Scientist: The target is a RelE/ParE family toxin from a Bacteroidota type II toxin-antitoxin system: MKVSFERIFEKDAKKLPTEIQQKLKNLISTVQWADSLSKINASKMEAAKNAYRIRIGHYRVGFYLIKDEIIFSRVLNRKEMYRYFPKK

The starting binder is a nanobody, numbered sequentially rather than by an antibody scheme: QVQLQESGGGLVQTGGSLRLSCKASGRELPITEMAWSRQAPGKQREFVASINRKDGSTYYSGSVKGRFTVSRDNAKETVYLQMNDLKPEDSAVYYCAALLYYENPDKKRYEPYWGRGTQVTVSS

This is the structural model for those sequences.
């Protein structure tokens, strides 16, 4: 699938523990080579169009799906993800 | 604008070997990674192996690890898949892929491009 990263996602990712960064790299690689989200354990967020999240331990990866493109927006702990993603 | 040409598929006996090749061609090829996937009849396409252009790091699916080796010739924009100890379960159309990188001030974008595939058939 097409994958894009917002600049703030890179800043979020640099703050993660090394183990979580590696799990995030594996997730991103899986998405890049996948045909669809069906192999990805992502939850759609009810309050927003095309917004999804994936759980990695205590962290959440927030992304948008638009026309077969995945736009990674945030990677934050559970509490902060609920506050800041999706964009309002 | 990228064209991917796979070759080296065919019929082989169980326990045999094949080597697949894929050449990427086109204008301005910002390729960051190349990969192999496969699709058997009635099944979803599955990842096989990938190789990073810059650092040469590789990744394999569990079903092929230890039997398959992905390698790359950056000067020729070519990726190879050496397949050893082939099994009937390895029978599929094998697709080459290239991941192209684009950047603008707002975001970084990675786009996969797929070849037409080459048939591999492993007989009992």
């Amino acid at each position: 699938m097409k994958v894009s990263f917002e600049r703030i996602f890179e800043k979020d990712a640099k703050k993660l523990p090394t183990e979580i960064q590696q799990k995030l790299k594996n997730l991103i690689s899986t998405v890049q080579w996948a045909d669809s989200l069906s192999k990805i354990n992502a939850s759609k967020m009810e309050a927003a169009k095309n917004a999804y999240r994936i759980r990695i331990g205590h962290y959440r990866v927030g992304f948008y799906l638009i026309k077969d493109e995945i736009i990674f927006s945030r990677v934050l702990n559970r509490k902060e993800m609920y506050r800041y993603f999706p964009k309002k | 604008q990228v064209q991917l040409q796979e070759s080296g598929g065919g019929l082989v006996q169980t326990g045999g070997s094949l080597r697949l090749s894929c050449k990427a061609s086109g204008r301005e090829l910002p390729i960051t990674e190349m990969a192999w996937s496969r699709q058997a009849p009635g099944k979803q396409r599955e990842f096989v192996a990938s190789i990073n252009r810059k650092d040469g790091s590789t990744y394999y699916s569990g079903s092929v690890k230890g039997r398959f080796t992905v390698s790359r010739d950056n000067a020729k924009e070519t990726v190879y898949l050496q397949m050893n100890d082939l099994k009937p379960e390895d029978s599929a159309v094998y697709y080459c892929a290239a991941l192209l990188y684009y950047e603008n001030p707002d975001k970084k974008r990675y786009e996969p491009y797929w070849g037409r595939g080459t048939q591999v058939t492993v007989s009992s």

Where do they meet?

Colleague: All structures and binding outcomes here are computed, not measured. The binder's CDR3 pairs backbones with the target strand at V3 and F5, near the target's charged R7, E10 and E69. Binder E33, A35, F47, A97, L99, P112 and W114 surround W33 on a target helix.

Scientist: Each mutant builds on the running best. What about N to L at position 104, in CDR3?

Colleague: Computed binding goes up, making this the running best. Either residue hydrogen-bonds to target R7 through the backbone, so the contacts don't explain the gain.

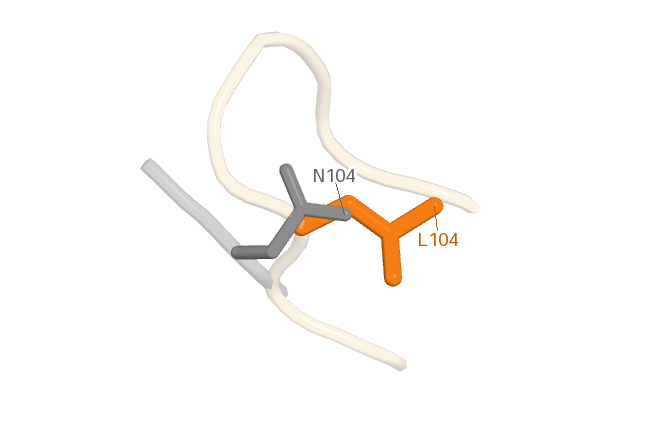
N to L at position 104, old side chain gray and new orange, with no target residue (otherwise blue) near enough to draw. Only one of the repeated predictions is pictured each time, with dashes for its possible hydrogen bonds; a bond that most other predictions lack is treated as absent in the text.

Scientist: And A to L at 35, L to R at 99, D to V at 106 and R to K at 109?

Colleague: Computed binding goes down sharply, and no reliable pose emerges. Binder A35 and L99 lay against target W33, so added bulk or charge may disrupt that pocket, though no mutation is isolated.

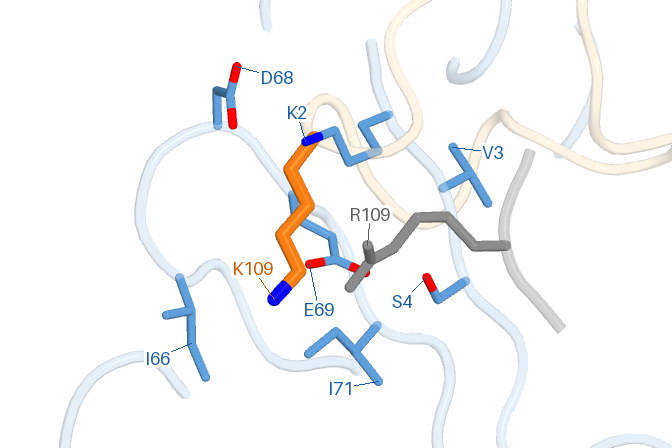
R to K at 109, overlaid on the earlier pose near target K2, S4 and E69.

Scientist: E to H at 33, K to Y at 107, Y to W at 110 and P to N at 112?

Colleague: That mutant underperforms in silico. Binder 107 loses its salt bridge to target E69, and 112 trades packing against target M1 and W33 for hydrogen bonds, which may not compensate.

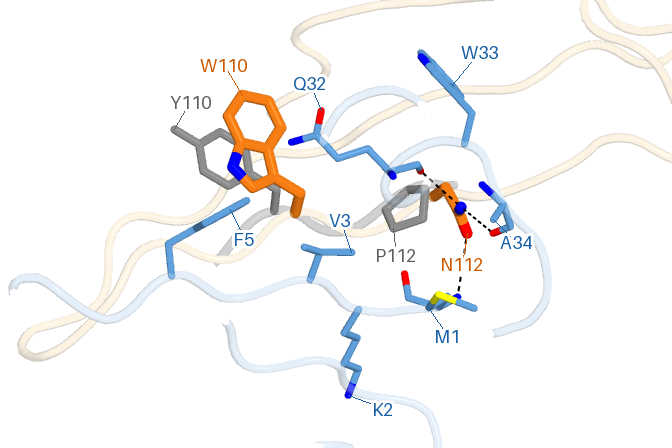
Y to W at 110 and P to N at 112, with target M1, F5, Q32 and W33.

Scientist: What does L to D at 104 do?

Colleague: It is predicted to be harmless but no better, so leucine stays. The backbone bond to target R7 persists, suggesting it needs no particular side chain.

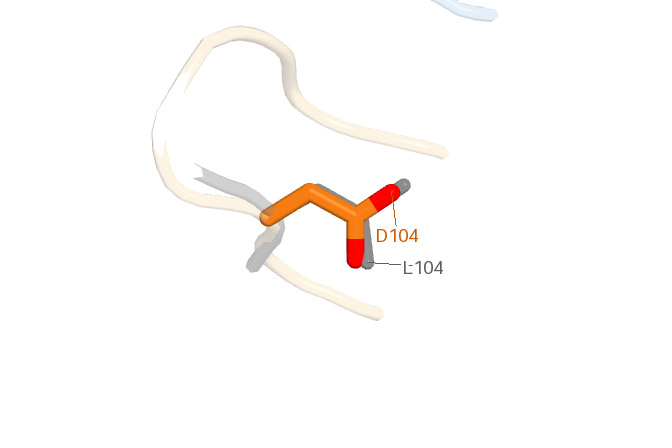
L to D at 104, with no target residue near enough to draw.

Scientist: E to D at 103, K to Y at 108 and R to T at 109?

Colleague: Computed binding holds about level, and the running best stands. Salt bridges to target E10 and E69 vanish, perhaps offset by a hydrogen bond to target S4 and less repulsion from its K2.

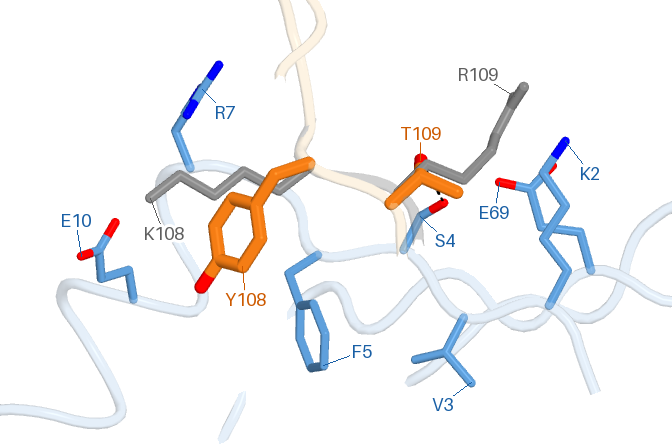
K to Y at 108 and R to T at 109, with target K2, S4, E10 and E69.

Scientist: How about E to I at 33, L to K at 99 and P to W at 105?

Colleague: The set is predicted to be very harmful, leaving no dependable pose. Positive charge again replaces the leucine beside target W33, a possible but unisolated cause.

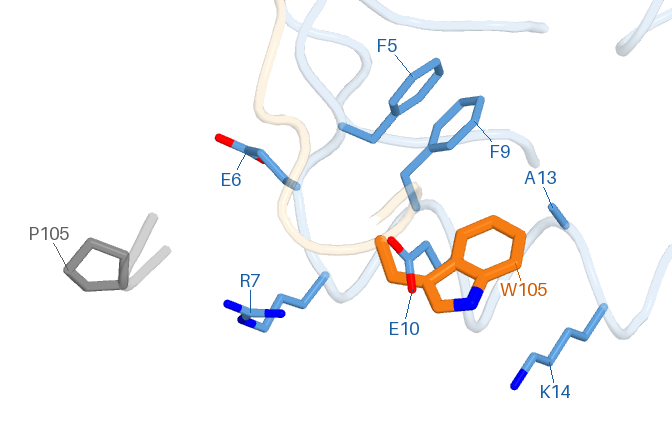
P to W at 105, overlaid on the earlier pose near target R7 and E10.

Scientist: A to F at 35, P to E at 105 and Y to T at 110?

Colleague: This is computed to be highly unfavorable, and the binder's placement becomes uncertain. Phenylalanine may crowd target W33, while threonine removes the ring that rested on target F5.

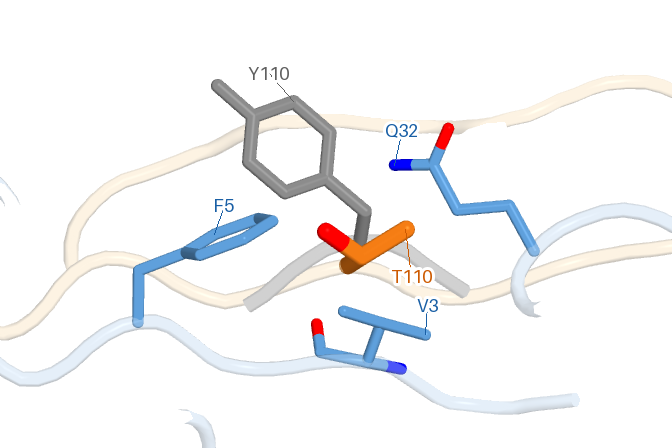
Y to T at 110, overlaid on the earlier pose near target V3, F5 and Q32.

Scientist: L to D at 99, D to T at 106, Y to K at 110 and P to L at 112?

Colleague: They are predicted to diminish binding. Despite new hydrogen bonds, charges now lie against target W33 and F5, whose rings probably prefer nonpolar neighbors.

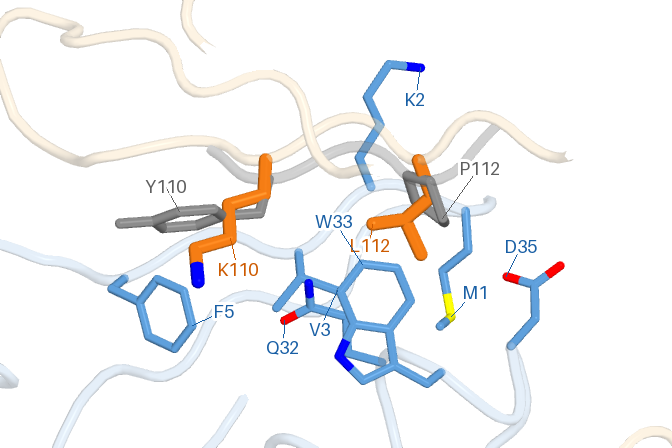
Y to K at 110 and P to L at 112, with target M1, F5 and W33.

Scientist: A to V at 98, Y to P at 101 and K to H at 108?

Colleague: This mutant outperforms in silico and becomes the running best. Binder H108 swaps a salt bridge with target E10 for hydrogen bonds to R7 and E10. Binder V98 only grazes target W33, and P101 makes no lasting contact. Binder E33 also gains a salt bridge to target K25, but credit can't be assigned.

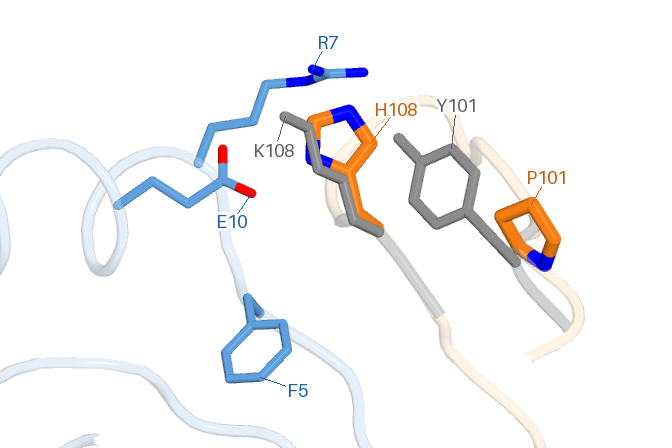
K to H at 108 and Y to P at 101, with target F5, R7 and E10.

Scientist: P to A at 30, E to Q at 33 and L to Q at 100?

Colleague: Computed binding goes down. Neutral glutamine in CDR1 loses that salt bridge to target K25, a plausible cause, though the other two could act indirectly through loop shape.

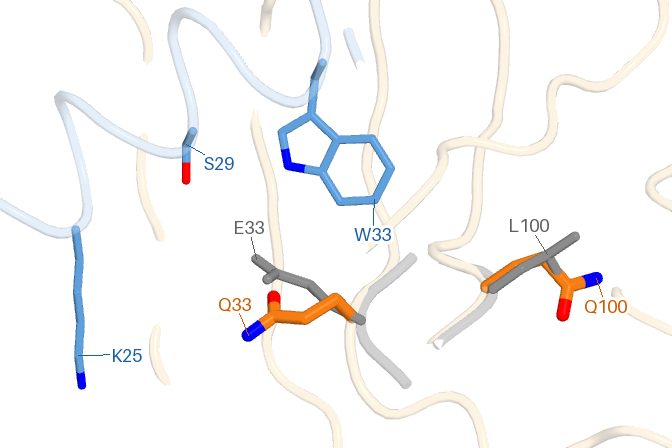
E to Q at 33 and L to Q at 100, with target K25, S29 and W33.

Scientist: What about M to L at 34, in CDR1?

Colleague: It is predicted to be harmful. Both residues merely brush target W33, so the contacts offer no explanation.

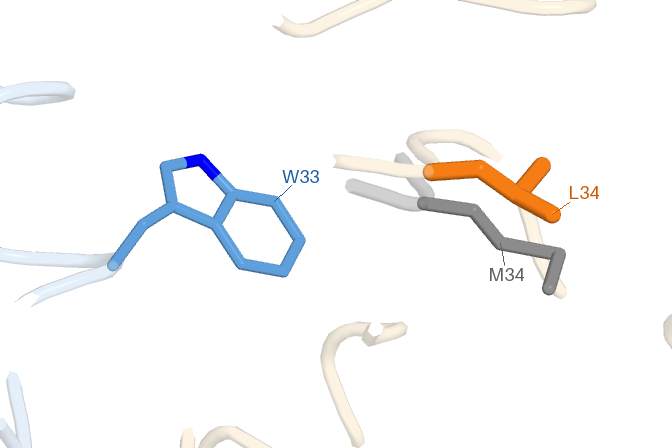
M to L at 34, with target W33.

Scientist: S to G at 50, Y to W at 59, L to I at 99 and D to E at 106?

Colleague: That underperforms badly in silico. In CDR2, W59 adds a hydrogen bond to target S29, but binder 50 and E33 lose touch with target W33, suggesting a loosened pocket.

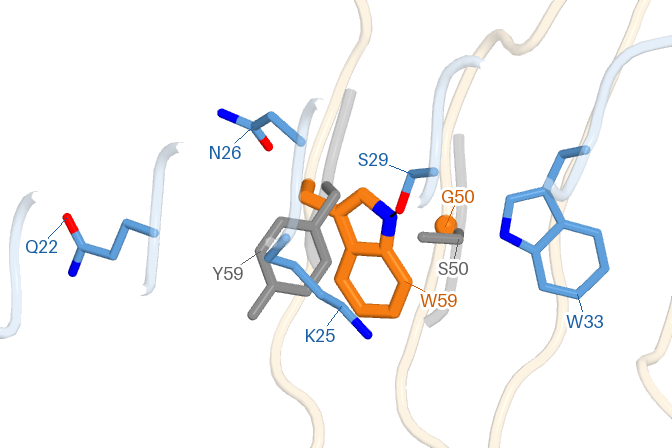
Y to W at 59 and S to G at 50, with target K25, S29 and W33.

Scientist: S to K at 50, Y to P at 59, L to I at 99 and Y to W at 110?

Colleague: Computed binding goes down steeply. Binder K50 reaches target S29 and W33, but P59 leaves target K25, and binder E33 loses both K25 and W33. This mutant shares I99 with the previous one, so its branched shape could matter too.

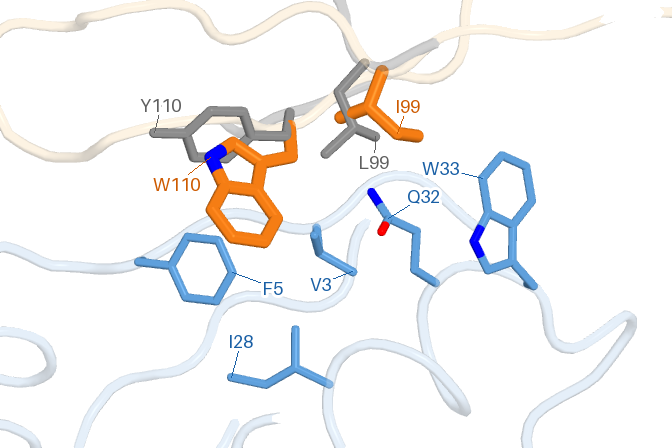
Y to W at 110 and L to I at 99, with target V3, F5, Q32 and W33.

Scientist: Y to R at 59, L to M at 104, D to N at 106 and H to R at 108?

Colleague: They are predicted to boost binding, giving a new running best. Where tyrosine leaned on target K25, the long, polar R59 lies along target S29 and T30, hydrogen-bonding to both. Binder E33 switches to hydrogen bonds with target S29 and W33, while binder D55 takes over the K25 salt bridge. Binder R108 pairs with target E10 despite the nearby positive R7; 104 and 106 keep their backbone bonds.

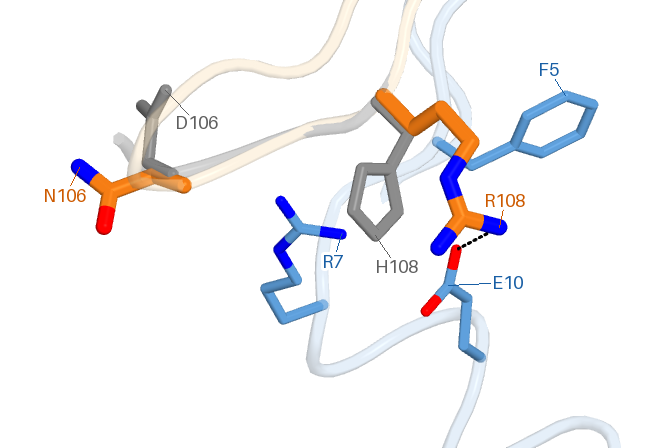
H to R at 108 and D to N at 106, with target F5, R7 and E10.

Scientist: R to L at 108, Y to F at 110 and E to D at 111?

Colleague: The combination is computed to be unfavorable. Leucine cannot form the salt bridge to target E10, the likeliest cause, since the other two keep their contacts.

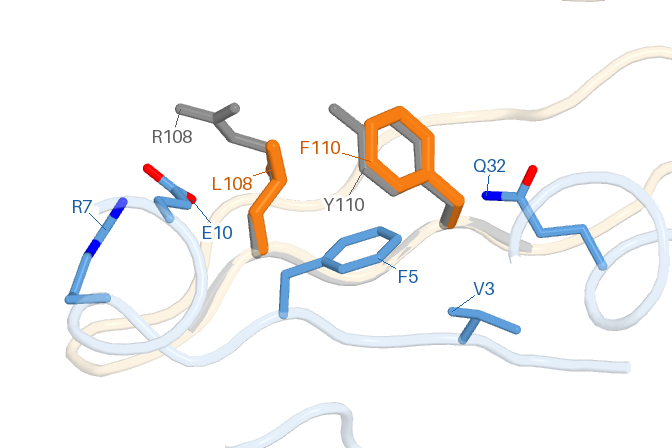
Y to F at 110 and R to L at 108, with target V3, F5 and E10.

Scientist: And Y to R at 110 alone?

Colleague: Computed binding goes down. Arginine keeps the contacts with target V3 and F5 and adds a hydrogen bond to Q32, so tyrosine's ring probably fits F5 better.

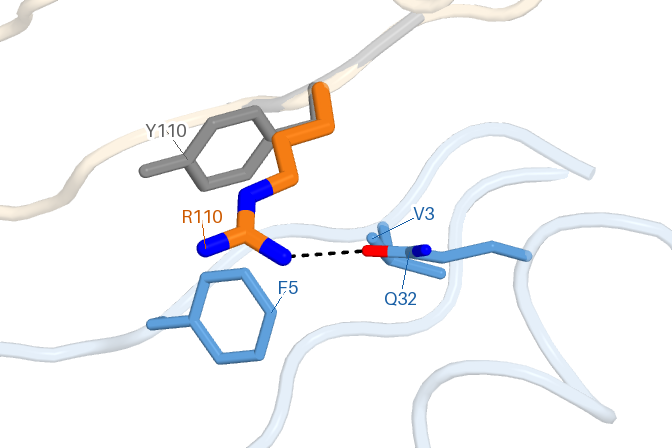
Y to R at 110, with target V3, F5 and Q32.

Scientist: P to L at 112?

Colleague: It is predicted to diminish binding. Leucine exchanges target M1 for D35, and framework W114 loses target W33. Proline's compact, rigid ring may keep the pocket organized.

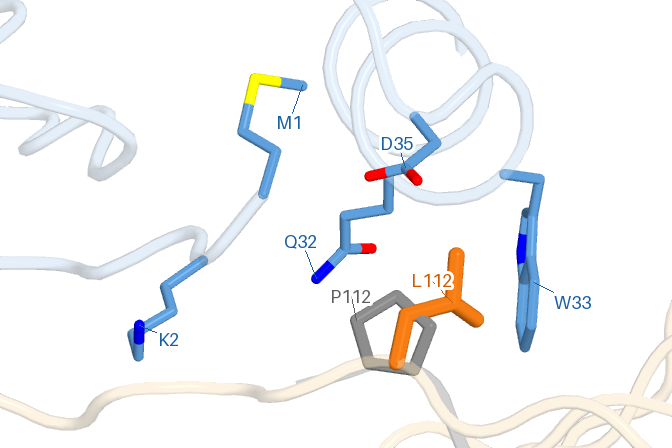
P to L at 112, with target M1, W33 and D35.

Scientist: What about reverting R to Y at 59?

Colleague: It underperforms in silico. Tyrosine returns to target K25, giving up S29 and T30, and binder E33 loses its hydrogen bonds. This isolates arginine as a contributor.

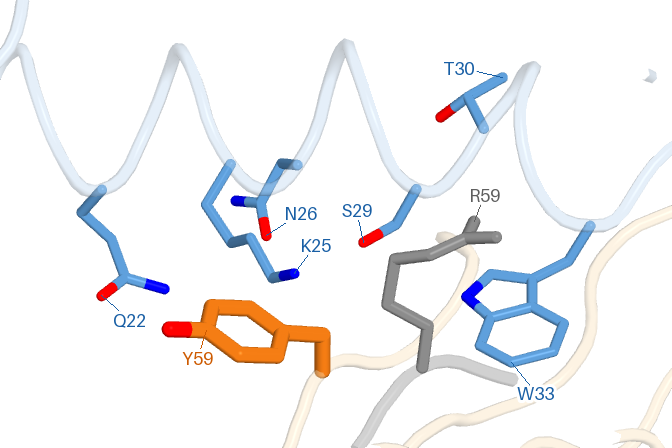
R to Y at 59, with target K25, S29 and T30.

Scientist: And R to N at 59?

Colleague: That is computed to be unfavorable. Asparagine hydrogen-bonds to target K25, N26 and S29 but misses T30, suggesting that polarity without arginine's reach or charge falls short.

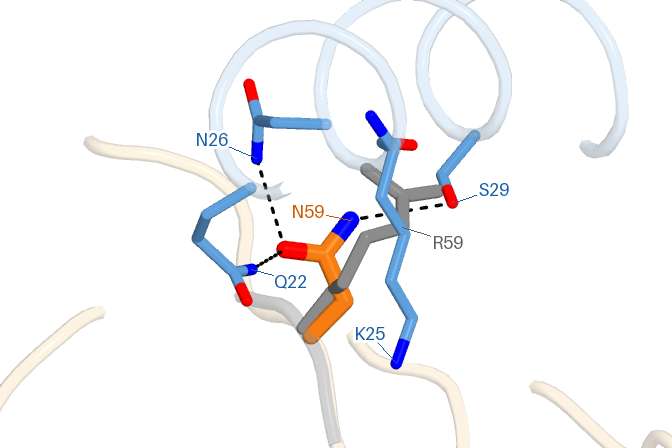
R to N at 59, the old binder overlaid on the new pose near target K25, N26 and S29.

Scientist: Which design is best overall?

Colleague: The one carrying R59, V98, P101, M104, N106 and R108, which far outperforms the start in silico, with a confidently predicted interface: QVQLQESGGGLVQTGGSLRLSCKASGRELPITEMAWSRQAPGKQREFVASINRKDGSTRYSGSVKGRFTVSRDNAKETVYLQMNDLKPEDSAVYYCAVLLPYEMPNKRRYEPYWGRGTQVTVSS

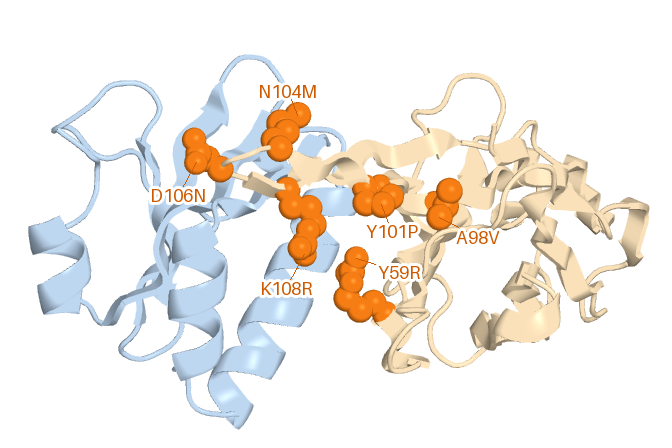
The final complex, target pale blue and binder pale orange, with side chains changed from the start as orange spheres.

Scientist: So what does this target want?

Colleague: The predictions favor a snug, largely nonpolar pocket around target W33, with small A35, leucine at 99 and proline at 112 alongside binder F47, A97 and W114. They favor CDR3 backbone pairing with target V3 and F5, tyrosine at 110 against F5, and a hydrogen-bond donor such as arginine at 108 facing target E10. Along the target helix, they prefer arginine at binder 59, with acidic E33 and D55 nearby. Binder 104 is more tolerant.

They argue against replacing binder M34, R59, Y110 or P112 and, from combined mutations only, against bulk at 35 or charge at 99. Extra hydrogen bonds seldom seem to repay disturbed packing around the target's aromatic rings.